# Antibody replacements against an HTH marR-type domain-containing protein

Target, an HTH marR-type domain-containing protein: MTIPRFDELIHPSTRLTLVSTLAAVEWAEFAALRDRLEMSDSALSKQLSTLEEAGYVLSERRSNGRRRTVRVRLTDDGRAAFDGHVAALQAILEAARAPISVDD

Starting Fv, numbered sequentially along each chain: VH: QVQLQQPGAELVKPGTSMKLSCKASGYTFTRFFMHWVKQRPGQGLEWIGMINPNRGSPKYNENFKSKATLTVDKSSSTAYMQFSSLTSEDSAVYYCVRQDLGGDDDENYRFYWGQGTTLTVSS VL: DIVLTQSPASLAVSLGQRATISCRASESLDLFDINKLHWYQQKPGQPPKLLIFRASNLQSGIPVRFSGSGSRTDFTLTINPVEADDVATYYCHQTFEQPRTFGSGTKLEIK

A model of the two together, with the target as the first chain:
């Protein structure tokens, strides 16, 4: 059972989309994320750096002799925070379905 | 405006436990990570650890794991660092630091520092 | 743990001249083309004050005579021209990985 816990760091639409994308895979290459999210290198770098400093993503620098690449994943903390945030959003939506009182 | 209020000084005896406070105001307490930093007189700065106030989840510098416990009280917007059994090596200035992670093109990638608490452990 | 080696440990500079402070990291601090190295100024009895973040970005409210450069493992803080108010200890700080670490400091004096 996931406890709802609204996360202000994940909530902005760009970061929510990024974290949701990472939640769907084990690892994602930087270039693949950039292309899928239609972001510049600079913008994606800043978003990932923010999430890394929060402990929500882990990056791995790789070298294959031709070019350095970076791949990223959610950490256990990042996954837990995302799941809690999704649960909080779901709770908000469920509360909106509740009947409202009719006044005069 | 962001404020981190710490007591100016604390004098304690060796072998005791105590809890240093850092009361935050001027921002939403649960949105930003809180860090703690130690500085002994005439020496450099040591990172003790950080805590996510939204989740209450601390991370520690391994050197401080057995010495310090980081907690938060959301209702009072206060971060705490509790010492186990104090020694003279714990005499230092202790800072709480709010890390501002910034947004997209946010030029304000900042660390907001408290004024520090001077802890003296003396027999 | 990432070790930050600052040089020199102390520096005496004439007013109006250039001061250069070096910070070398034991591992690259470059993450996603962002260098996670920051520079602080600390005067006695005060908390550290952020000058430069992410290697080269001047913090709001800091005079333009402070600048940062470098990448990966080699970073430089430059103060030009040095003014009397710049007498302080300067620290580099990395947020690339935990534990977060600081350089040992460089004490700037006016000669």
């Amino acid at each position: 059972m996931t406890i709802p816990r609204f996360d202000e760091l994940i909530h902005p639409s760009t970061r929510l989309t990024l974290v949701s994308t990472l939640a769907a895979v084990e690892w994602a290459e930087f270039a693949a994320l950039r292309d899928r999210l239609e972001m510049s290198d600079s913008a994606l770098s800043k978003q990932l750096s923010t999430l890394e400093e929060a402990g929500y993503v882990l990056s791995e620098r790789r070298s294959n002799g031709r070019r350095r690449t970076v791949r990223v994943r959610l950490t256990d903390d990042g996954r837990a925070a995302f799941d809690g945030h999704v649960a909080a959003l779901q709770a908000i939506l469920e509360a909106a379905r509740a009947p409202i009182s009719v006044d005069d | 405006q962001v404020q981190l209020q710490q007591p100016g000084a604390e004098l304690v005896k060796p072998g005791t436990s105590m809890k240093l406070s850092c009361k935050a105001s001027g921002y939403t307490f649960t949105r930003f990570f809180m860090h703690w930093v130690k500085q002994r007189p005439g020496q450099g700065l040591e990172w003790i650890g950080m805590i996510n106030p939204n989740r209450g989840s601390p991370k520690y510098n391994e050197n401080f794991k057995s010495k310090a416990t980081l907690t938060v009280d959301k209702s009072s917007s206060t971060a705490y660092m509790q010492f186990s059994s104090l020694t003279s090596e714990d005499s230092a200035v202790y800072y709480c630091v709010r890390q501002d992670l910034g947004g997209d093109d946010d030029e304000n990638y900042r660390f907001y520092w408290g004024q520090g608490t001077t802890l003296t452990v003396s027999s | 743990d990432i070790v930050l080696t600052q040089s020199p440990a102390s520096l005496a500079v004439s007013l109006g001249q250039r001061a250069t402070i070096s910070c070398r990291a034991s591992e690259s601090l470059d993450l996603f083309d962002i260098n996670k190295l920051h520079w602080y100024q600390q005067k006695p009895g005060q908390p550290p004050k952020l000058l430069i973040f992410r290697a080269s970005n001047l913090q709001s409210g800091i005079p333009v005579r402070f600048s940062g450069s470098g990448s990966r493992t080699d970073f430089t803080l430059t103060i030009n021209p040095v003014e009397a108010d710049d007498v302080a200890t300067y620290y580099c700080h990395q947020t690339f990985e935990q534990p977060r670490t600081f350089g040992s400091g460089t004490k700037l004096e006016i000669k």

All structures and binding effects here are computed predictions, not measurements.

## VL Gln98→Phe

VL Gln98, in CDR-L3, has no stable contact with the target. The predicted consequence of replacing it with Phe is strengthened binding.

The ring rests against target Gly55. Glycine has no side chain, so it probably leaves a patch of backbone that a flat, nonpolar group can cover. This mutant becomes the best design so far.

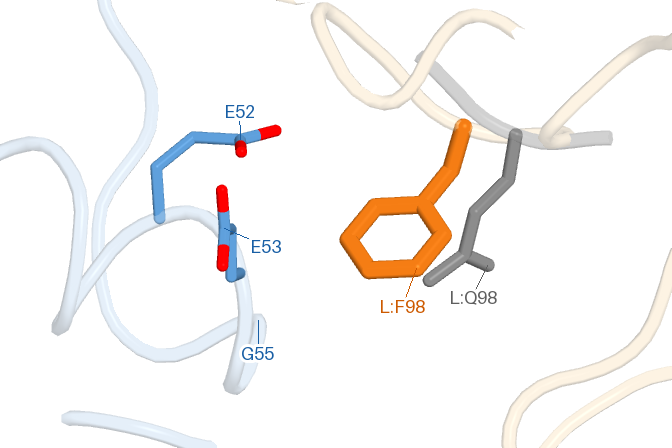
VL Gln98→Phe near target Glu52, Glu53 and Gly55, with the old side chain gray, the new one orange and target residues blue. In every panel, a dashed line is a polar contact in that particular model; a bond that most other predictions lack is treated as absent in the text.

## VH Phe33→Leu + VL Lys36→Thr

VH Phe33 (CDR-H1) touches target Ala54 and Tyr56. VL Lys36 (CDR-L1) hydrogen-bonds to target Ser49 and forms salt bridges with Glu52 and Glu53. This variant is predicted to bind the target far worse.

VH Leu33 keeps the Ala54 contact, but VL Thr36 only grazes Ser49 and Glu53. Neither replacement is isolated, though losing a long, positive side chain beside an acidic patch is the likelier cause. Both are dropped.

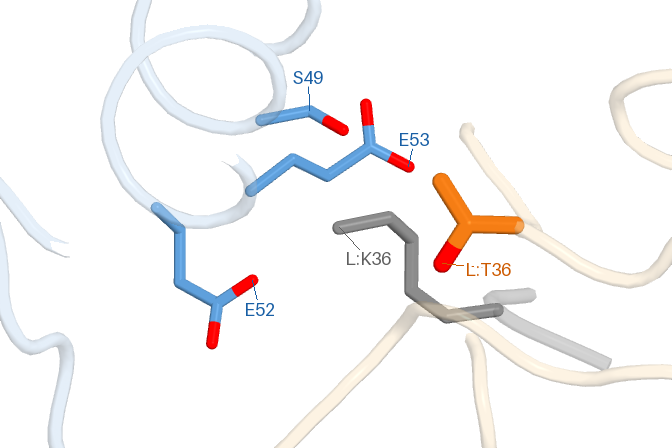
VL Lys36→Thr with target Ser49, Glu52 and Glu53.

## VH Asn54→Glu + VL Thr95→Tyr

VH Asn54 (CDR-H2) hydrogen-bonds to the backbone of target Phe6, while VL Thr95 (CDR-L3) brushes target Glu52 and Glu53. With both replacements, the binder is expected to bind less strongly.

VL Tyr95 leans on Glu53, but VH Glu54 loses the backbone bond and hardly reaches target Arg5. Glutamate lacks asparagine's hydrogen-bond donor, which may matter, although the tyrosine could also be responsible. Neither is kept.

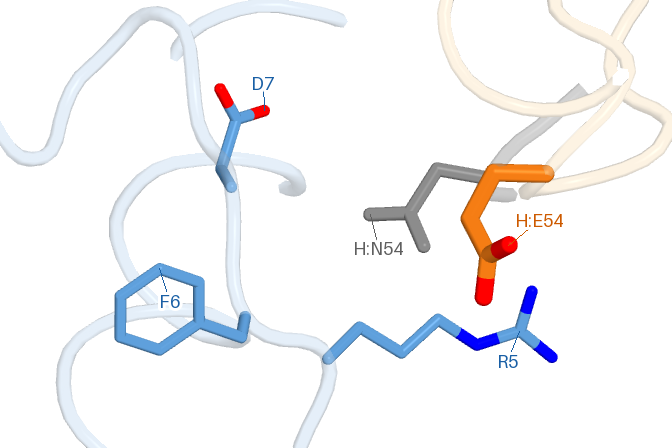
VH Asn54→Glu with target Arg5, Phe6 and Asp7.

## VH Arg55→Glu

VH Arg55 (CDR-H2) lies against target Arg5, Ala80 and Ala81 and forms a salt bridge with Asp77. The modelled consequence of reversing its charge is weakened binding.

Glu still touches Arg5, but gives up the alanines and the salt bridge and sits near target Asp7, another negative charge. The acidic neighbors apparently count for more than the nearby arginine, so VH Arg55 stays.

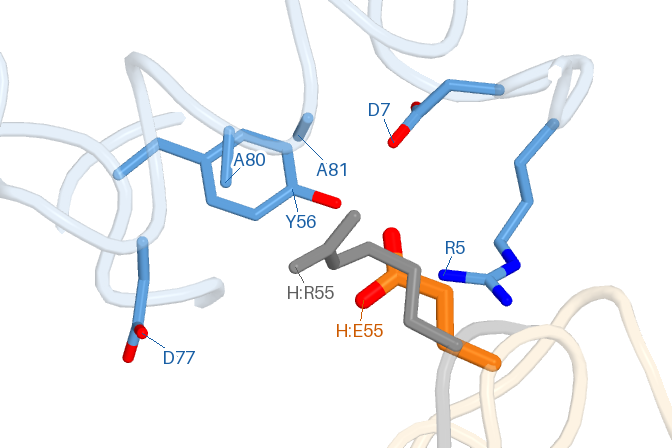
VH Arg55→Glu with target Arg5, Asp7, Tyr56, Asp77, Ala80 and Ala81.

## VH Leu101→Tyr

VH Leu101 (CDR-H3) nestles against target Leu9, Glu53 and Ala54. The Tyr variant is predicted to bind about equally well.

Only the Leu9 contact remains, suggesting that this nonpolar contact is the useful one, or that the larger ring makes up for the others. Leucine is retained.

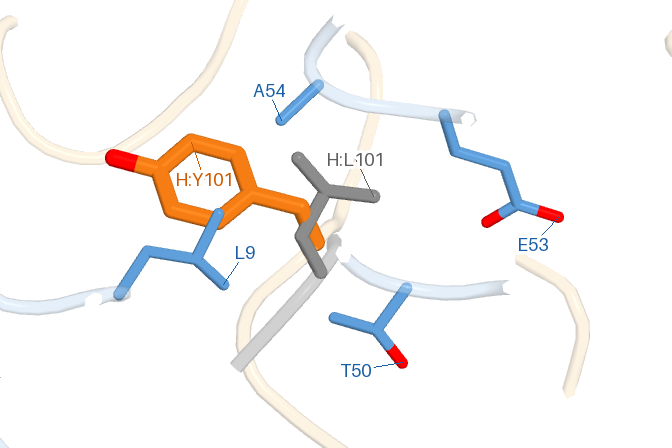
VH Leu101→Tyr with target Leu9, Thr50, Glu53 and Ala54.

## VH Arg110→Asp + VL Phe96→Tyr

VH Arg110 (CDR-H3) has no lasting target contact, and VL Phe96 (CDR-L3) rests on target Arg61. Given both replacements, the binder is predicted to bind more strongly.

VH Asp110 makes no lasting contact either, and VL Tyr96 only skims Glu52 and Arg61, so their own contacts don't explain the gain. The effect may be indirect, since in CDR-L1, VL Leu31 picks up target Glu52 and VL Phe32 picks up Ser59 and Val72. The pair is carried forward in the best design so far.

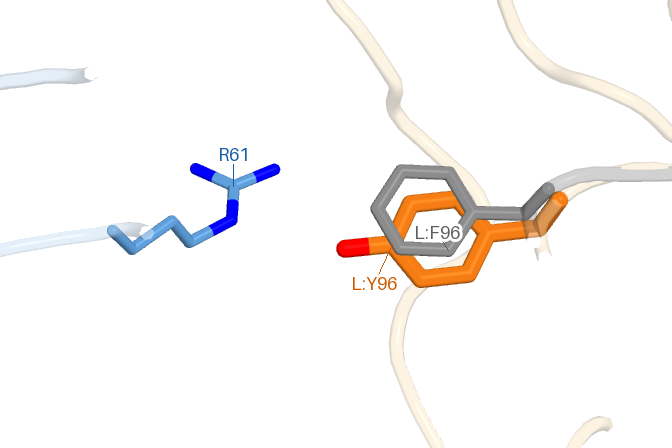
VL Phe96→Tyr with target Arg61.

## VH Phe33→His

VH Phe33 now touches just target Ala54. The computed consequence of putting His here is preserved binding.

Histidine keeps that contact and adds a hydrogen bond to the Ala54 backbone. The bond may merely repay the cost of taking a polar ring out of water. The replacement is not adopted.

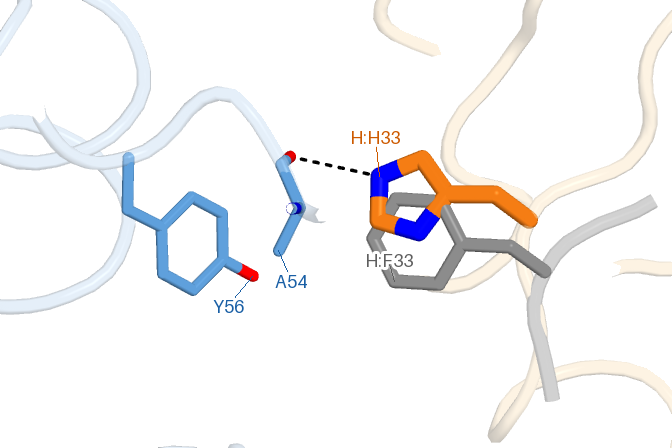
VH Phe33→His with target Ala54 and Tyr56.

## VL Ile34→Leu

VL Ile34 (CDR-L1) sits against target Ser45, on a helix. The Leu variant is predicted to bind about equally well.

Leucine touches both Ser45 and Lys46. The two side chains match in size and greasiness, and moving the branch point seems to change little by itself. The best design so far is unchanged.

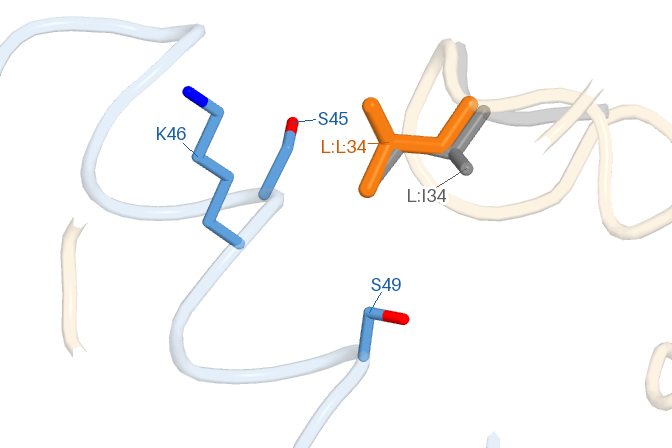
VL Ile34→Leu with target Ser45, Lys46 and Ser49.

## VL Phe98→Tyr

VL Phe98 covers target Gly55. If it becomes Tyr, the binder is expected to bind less strongly.

Tyrosine hydrogen-bonds to the backbone of target Glu53 but loses the Gly55 contact. Satisfying the hydroxyl plausibly pulls the ring out of place. Of Gln, Phe and Tyr, only the wholly nonpolar Phe covers the glycine, and it stays.

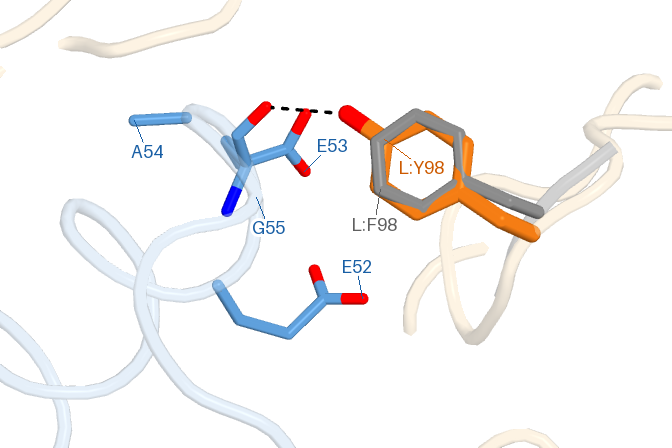
VL Phe98→Tyr with target Glu52, Glu53, Ala54 and Gly55.

## VH Phe33→Leu + VL Ile34→Leu

VH Phe33 contacts target Ala54, and VL Ile34 contacts target Ser45. The predicted consequence of making both leucine is strengthened binding.

VH Leu33 holds on to Ala54, while VL Leu34 moves along the helix to Lys46 and Ser49. Nearby, VL Leu31 takes over a backbone hydrogen bond to Ser45 from VL Phe32. Since VL Ile34→Leu alone was neutral, the gain presumably needs VH Leu33, either alone or in combination. That also strengthens the suspicion that VL Lys36→Thr caused the earlier large loss. This mutant is now the best design so far.

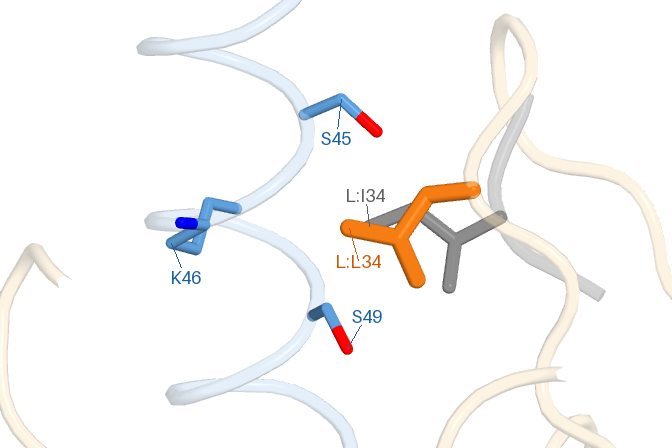
VL Ile34→Leu with target Ser45, Lys46 and Ser49.

## VL Ser28→Tyr

VL Ser28 (CDR-L1) is only in glancing contact with target Arg61. The Tyr variant is expected to bind about as well.

The ring settles against Arg61, and VL Asp30 gains a salt bridge to the same arginine. However, VL Leu34 loses its hold on target Lys46 and Ser49, so gains and losses may cancel. Serine remains.

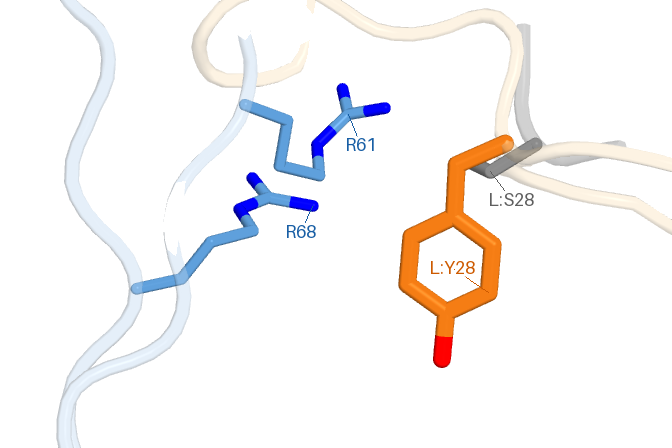
VL Ser28→Tyr with target Arg61 and Arg68.

## VH Arg31→Leu + VL Tyr96→Phe

VH Arg31 (CDR-H1) lies along target Glu8, and VL Tyr96 lightly touches target Glu52 and Arg61. Changed at both sites, the binder is expected to bind just as strongly.

Each new residue makes the same contacts as the old one. Unless the effects offset each other, neither the charge at VH 31 nor the hydroxyl at VL 96 contributes much. The pair is left out.

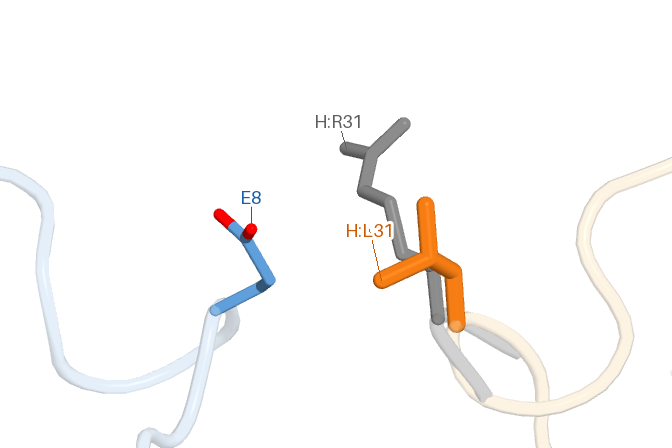
VH Arg31→Leu with target Glu8.

## VL Phe32→Leu + VL Arg54→Ala

VL Phe32 (CDR-L1) fits against target Phe30 and Val70, while VL Arg54 (CDR-L2) grazes target Lys46. The modelled consequence of this pair is greatly weakened binding.

VL Leu32 touches the same residues, and VL Ala54 has no stable contact. Elsewhere, VH Asp104 loses its hydrogen bond to target Gln47, and VL Leu34 leaves Ser49. Leucine may fill the hydrophobic patch less well, or the arginine may support neighboring loops, but the contacts don't settle which. Both are discarded.

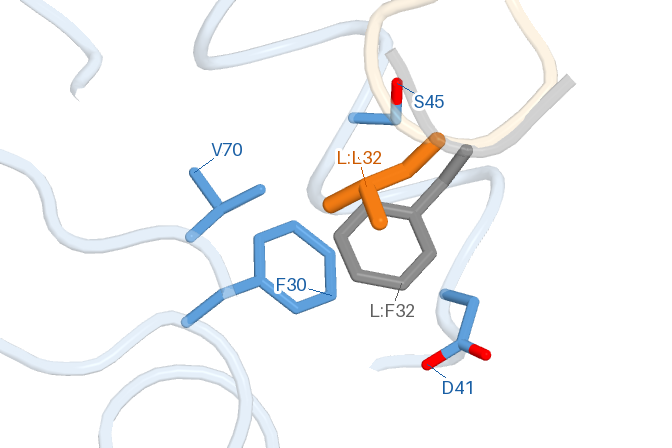
VL Phe32→Leu with target Phe30, Asp41, Ser45 and Val70.

## VH Ser57→Tyr + VL Leu31→Asp

VH Ser57 (CDR-H2) hydrogen-bonds to target Asp77. VL Leu31 touches target Ser45 and Val70 and bonds to Ser45 through its backbone. This variant is predicted to bind worse.

VH Tyr57 loses the hydrogen bond and scarcely meets Asp77. VL Asp31 gains a salt bridge with target Arg61, but abandons leucine's contacts and approaches the like charge of Glu52. Either change could account for the loss, and neither is kept.

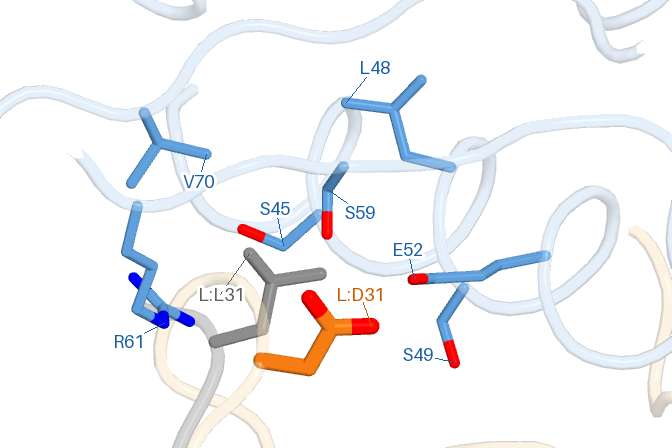
VL Leu31→Asp with target Ser45, Leu48, Ser49, Glu52, Ser59, Arg61 and Val70.

## VH Asp104→Tyr + VL Arg54→Trp

VH Asp104 (CDR-H3) hydrogen-bonds to target Gln47 and makes a backbone hydrogen bond with Lys46, which VL Arg54 also brushes. With these replacements, the binder is predicted to bind less strongly.

VH Tyr104 still bonds to Gln47 and reaches target Ala43, but the Lys46 bond is gone. VL Trp54 just skirts target Glu53. Removing an acid near Lys46 may hurt. So may removing VL Arg54, which is missing from both this mutant and the Ala one with its large predicted loss, though never replaced alone. The pair is dropped.

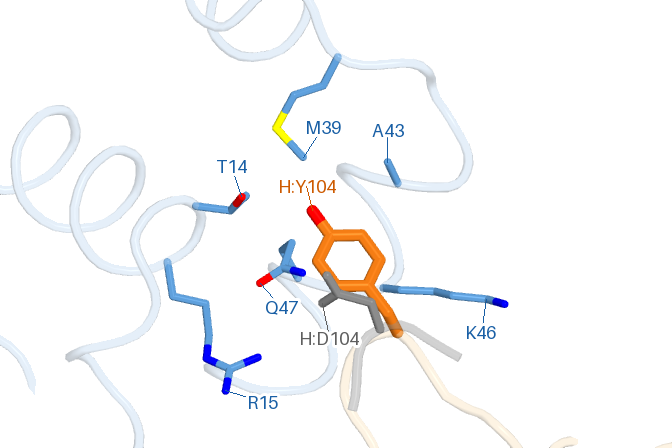
VH Asp104→Tyr with target Thr14, Arg15, Met39, Ala43, Lys46 and Gln47.

## VL Ser28→Trp

VL Ser28 makes only slight contact with target Arg61. The computed consequence of introducing Trp is preserved binding.

The large ring lies against target Arg61 and Arg68. As with Tyr, the added contact brings no clear benefit, perhaps because these flexible arginines are comfortable in water. Serine stays.

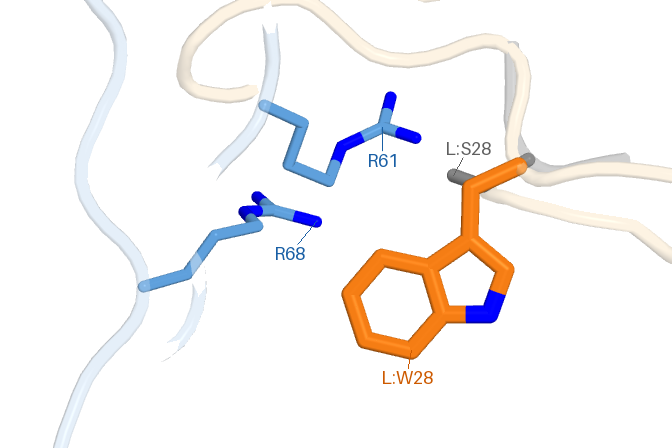
VL Ser28→Trp with target Arg61 and Arg68.

## VL Tyr96→Ser

VL Tyr96 sits at the fringe of target Glu52 and Arg61. The Ser variant is predicted to bind about equally well, and it is not adopted.

Serine keeps only a faint contact with Glu52, and CDR-L1 trades some contacts for others. The ring seems dispensable, hinting that the earlier gain owed more to VH Arg110→Asp, though that was never tested alone.

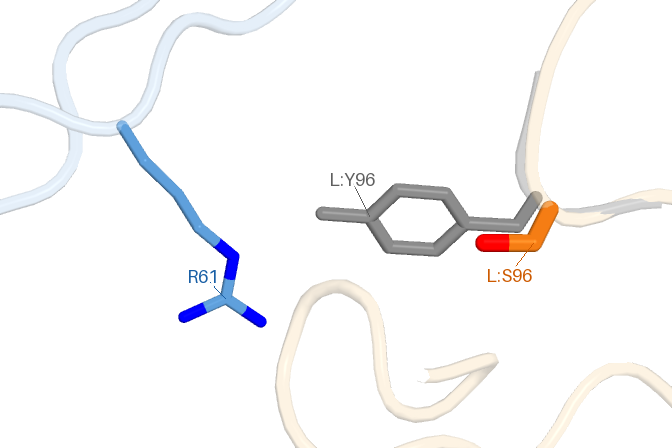
VL Tyr96→Ser with target Arg61.

## The best design overall

The best design carries VH Phe33→Leu + VH Arg110→Asp + VL Ile34→Leu + VL Phe96→Tyr + VL Gln98→Phe. It is predicted to bind far better than the starting Fv, and its interface is modelled with confidence.

Final sequence: VH: QVQLQQPGAELVKPGTSMKLSCKASGYTFTRFLMHWVKQRPGQGLEWIGMINPNRGSPKYNENFKSKATLTVDKSSSTAYMQFSSLTSEDSAVYYCVRQDLGGDDDENYDFYWGQGTTLTVSS VL: DIVLTQSPASLAVSLGQRATISCRASESLDLFDLNKLHWYQQKPGQPPKLLIFRASNLQSGIPVRFSGSGSRTDFTLTINPVEADDVATYYCHQTYEFPRTFGSGTKLEIK

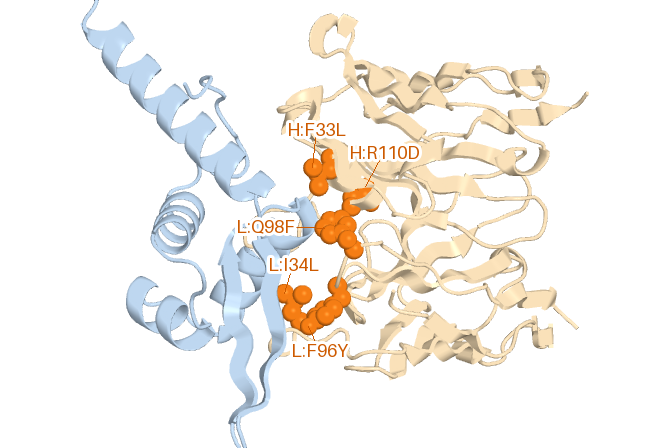
The whole final complex, with the target pale blue, the binder pale orange and side chains that differ from the start as orange spheres.

## What this target wants from a binder

The predictions favor positive and hydrogen-bonding side chains against the target's helical stretch of Ser49, Glu52 and Glu53. VL Lys36 reaches that whole patch, backed by VL Arg100 at Glu52 and by VH Gln99, VH Tyr109 and VL Thr95 at Glu53. Target Asp77 likewise suits a cation and a small hydroxyl, supplied by VH Arg55 and Ser57. VH Asn54 bonds to the target's Phe6 backbone, and VH Asp104 and Asp106 meet target Lys46.

Around these polar contacts, the predictions favor well-fitted nonpolar groups: Phe at VL 98 over target Gly55, Leu at VH 33 against Ala54, and VL Leu31 and Phe32 at the patch around Phe30 and Val70. Leucine at VL 34 is favored only together with VH Leu33.

They argue against an acid at VH 55 and a hydroxyl on the ring at VL 98. On the weaker evidence of paired replacements, they also discourage shortening VL Lys36 or Phe32, removing VL Arg54, and placing an acid at VL 31 or VH 54. Aromatic bulk at VL 28, VL 96 or VH 101 offers little predicted gain, even where it adds contact.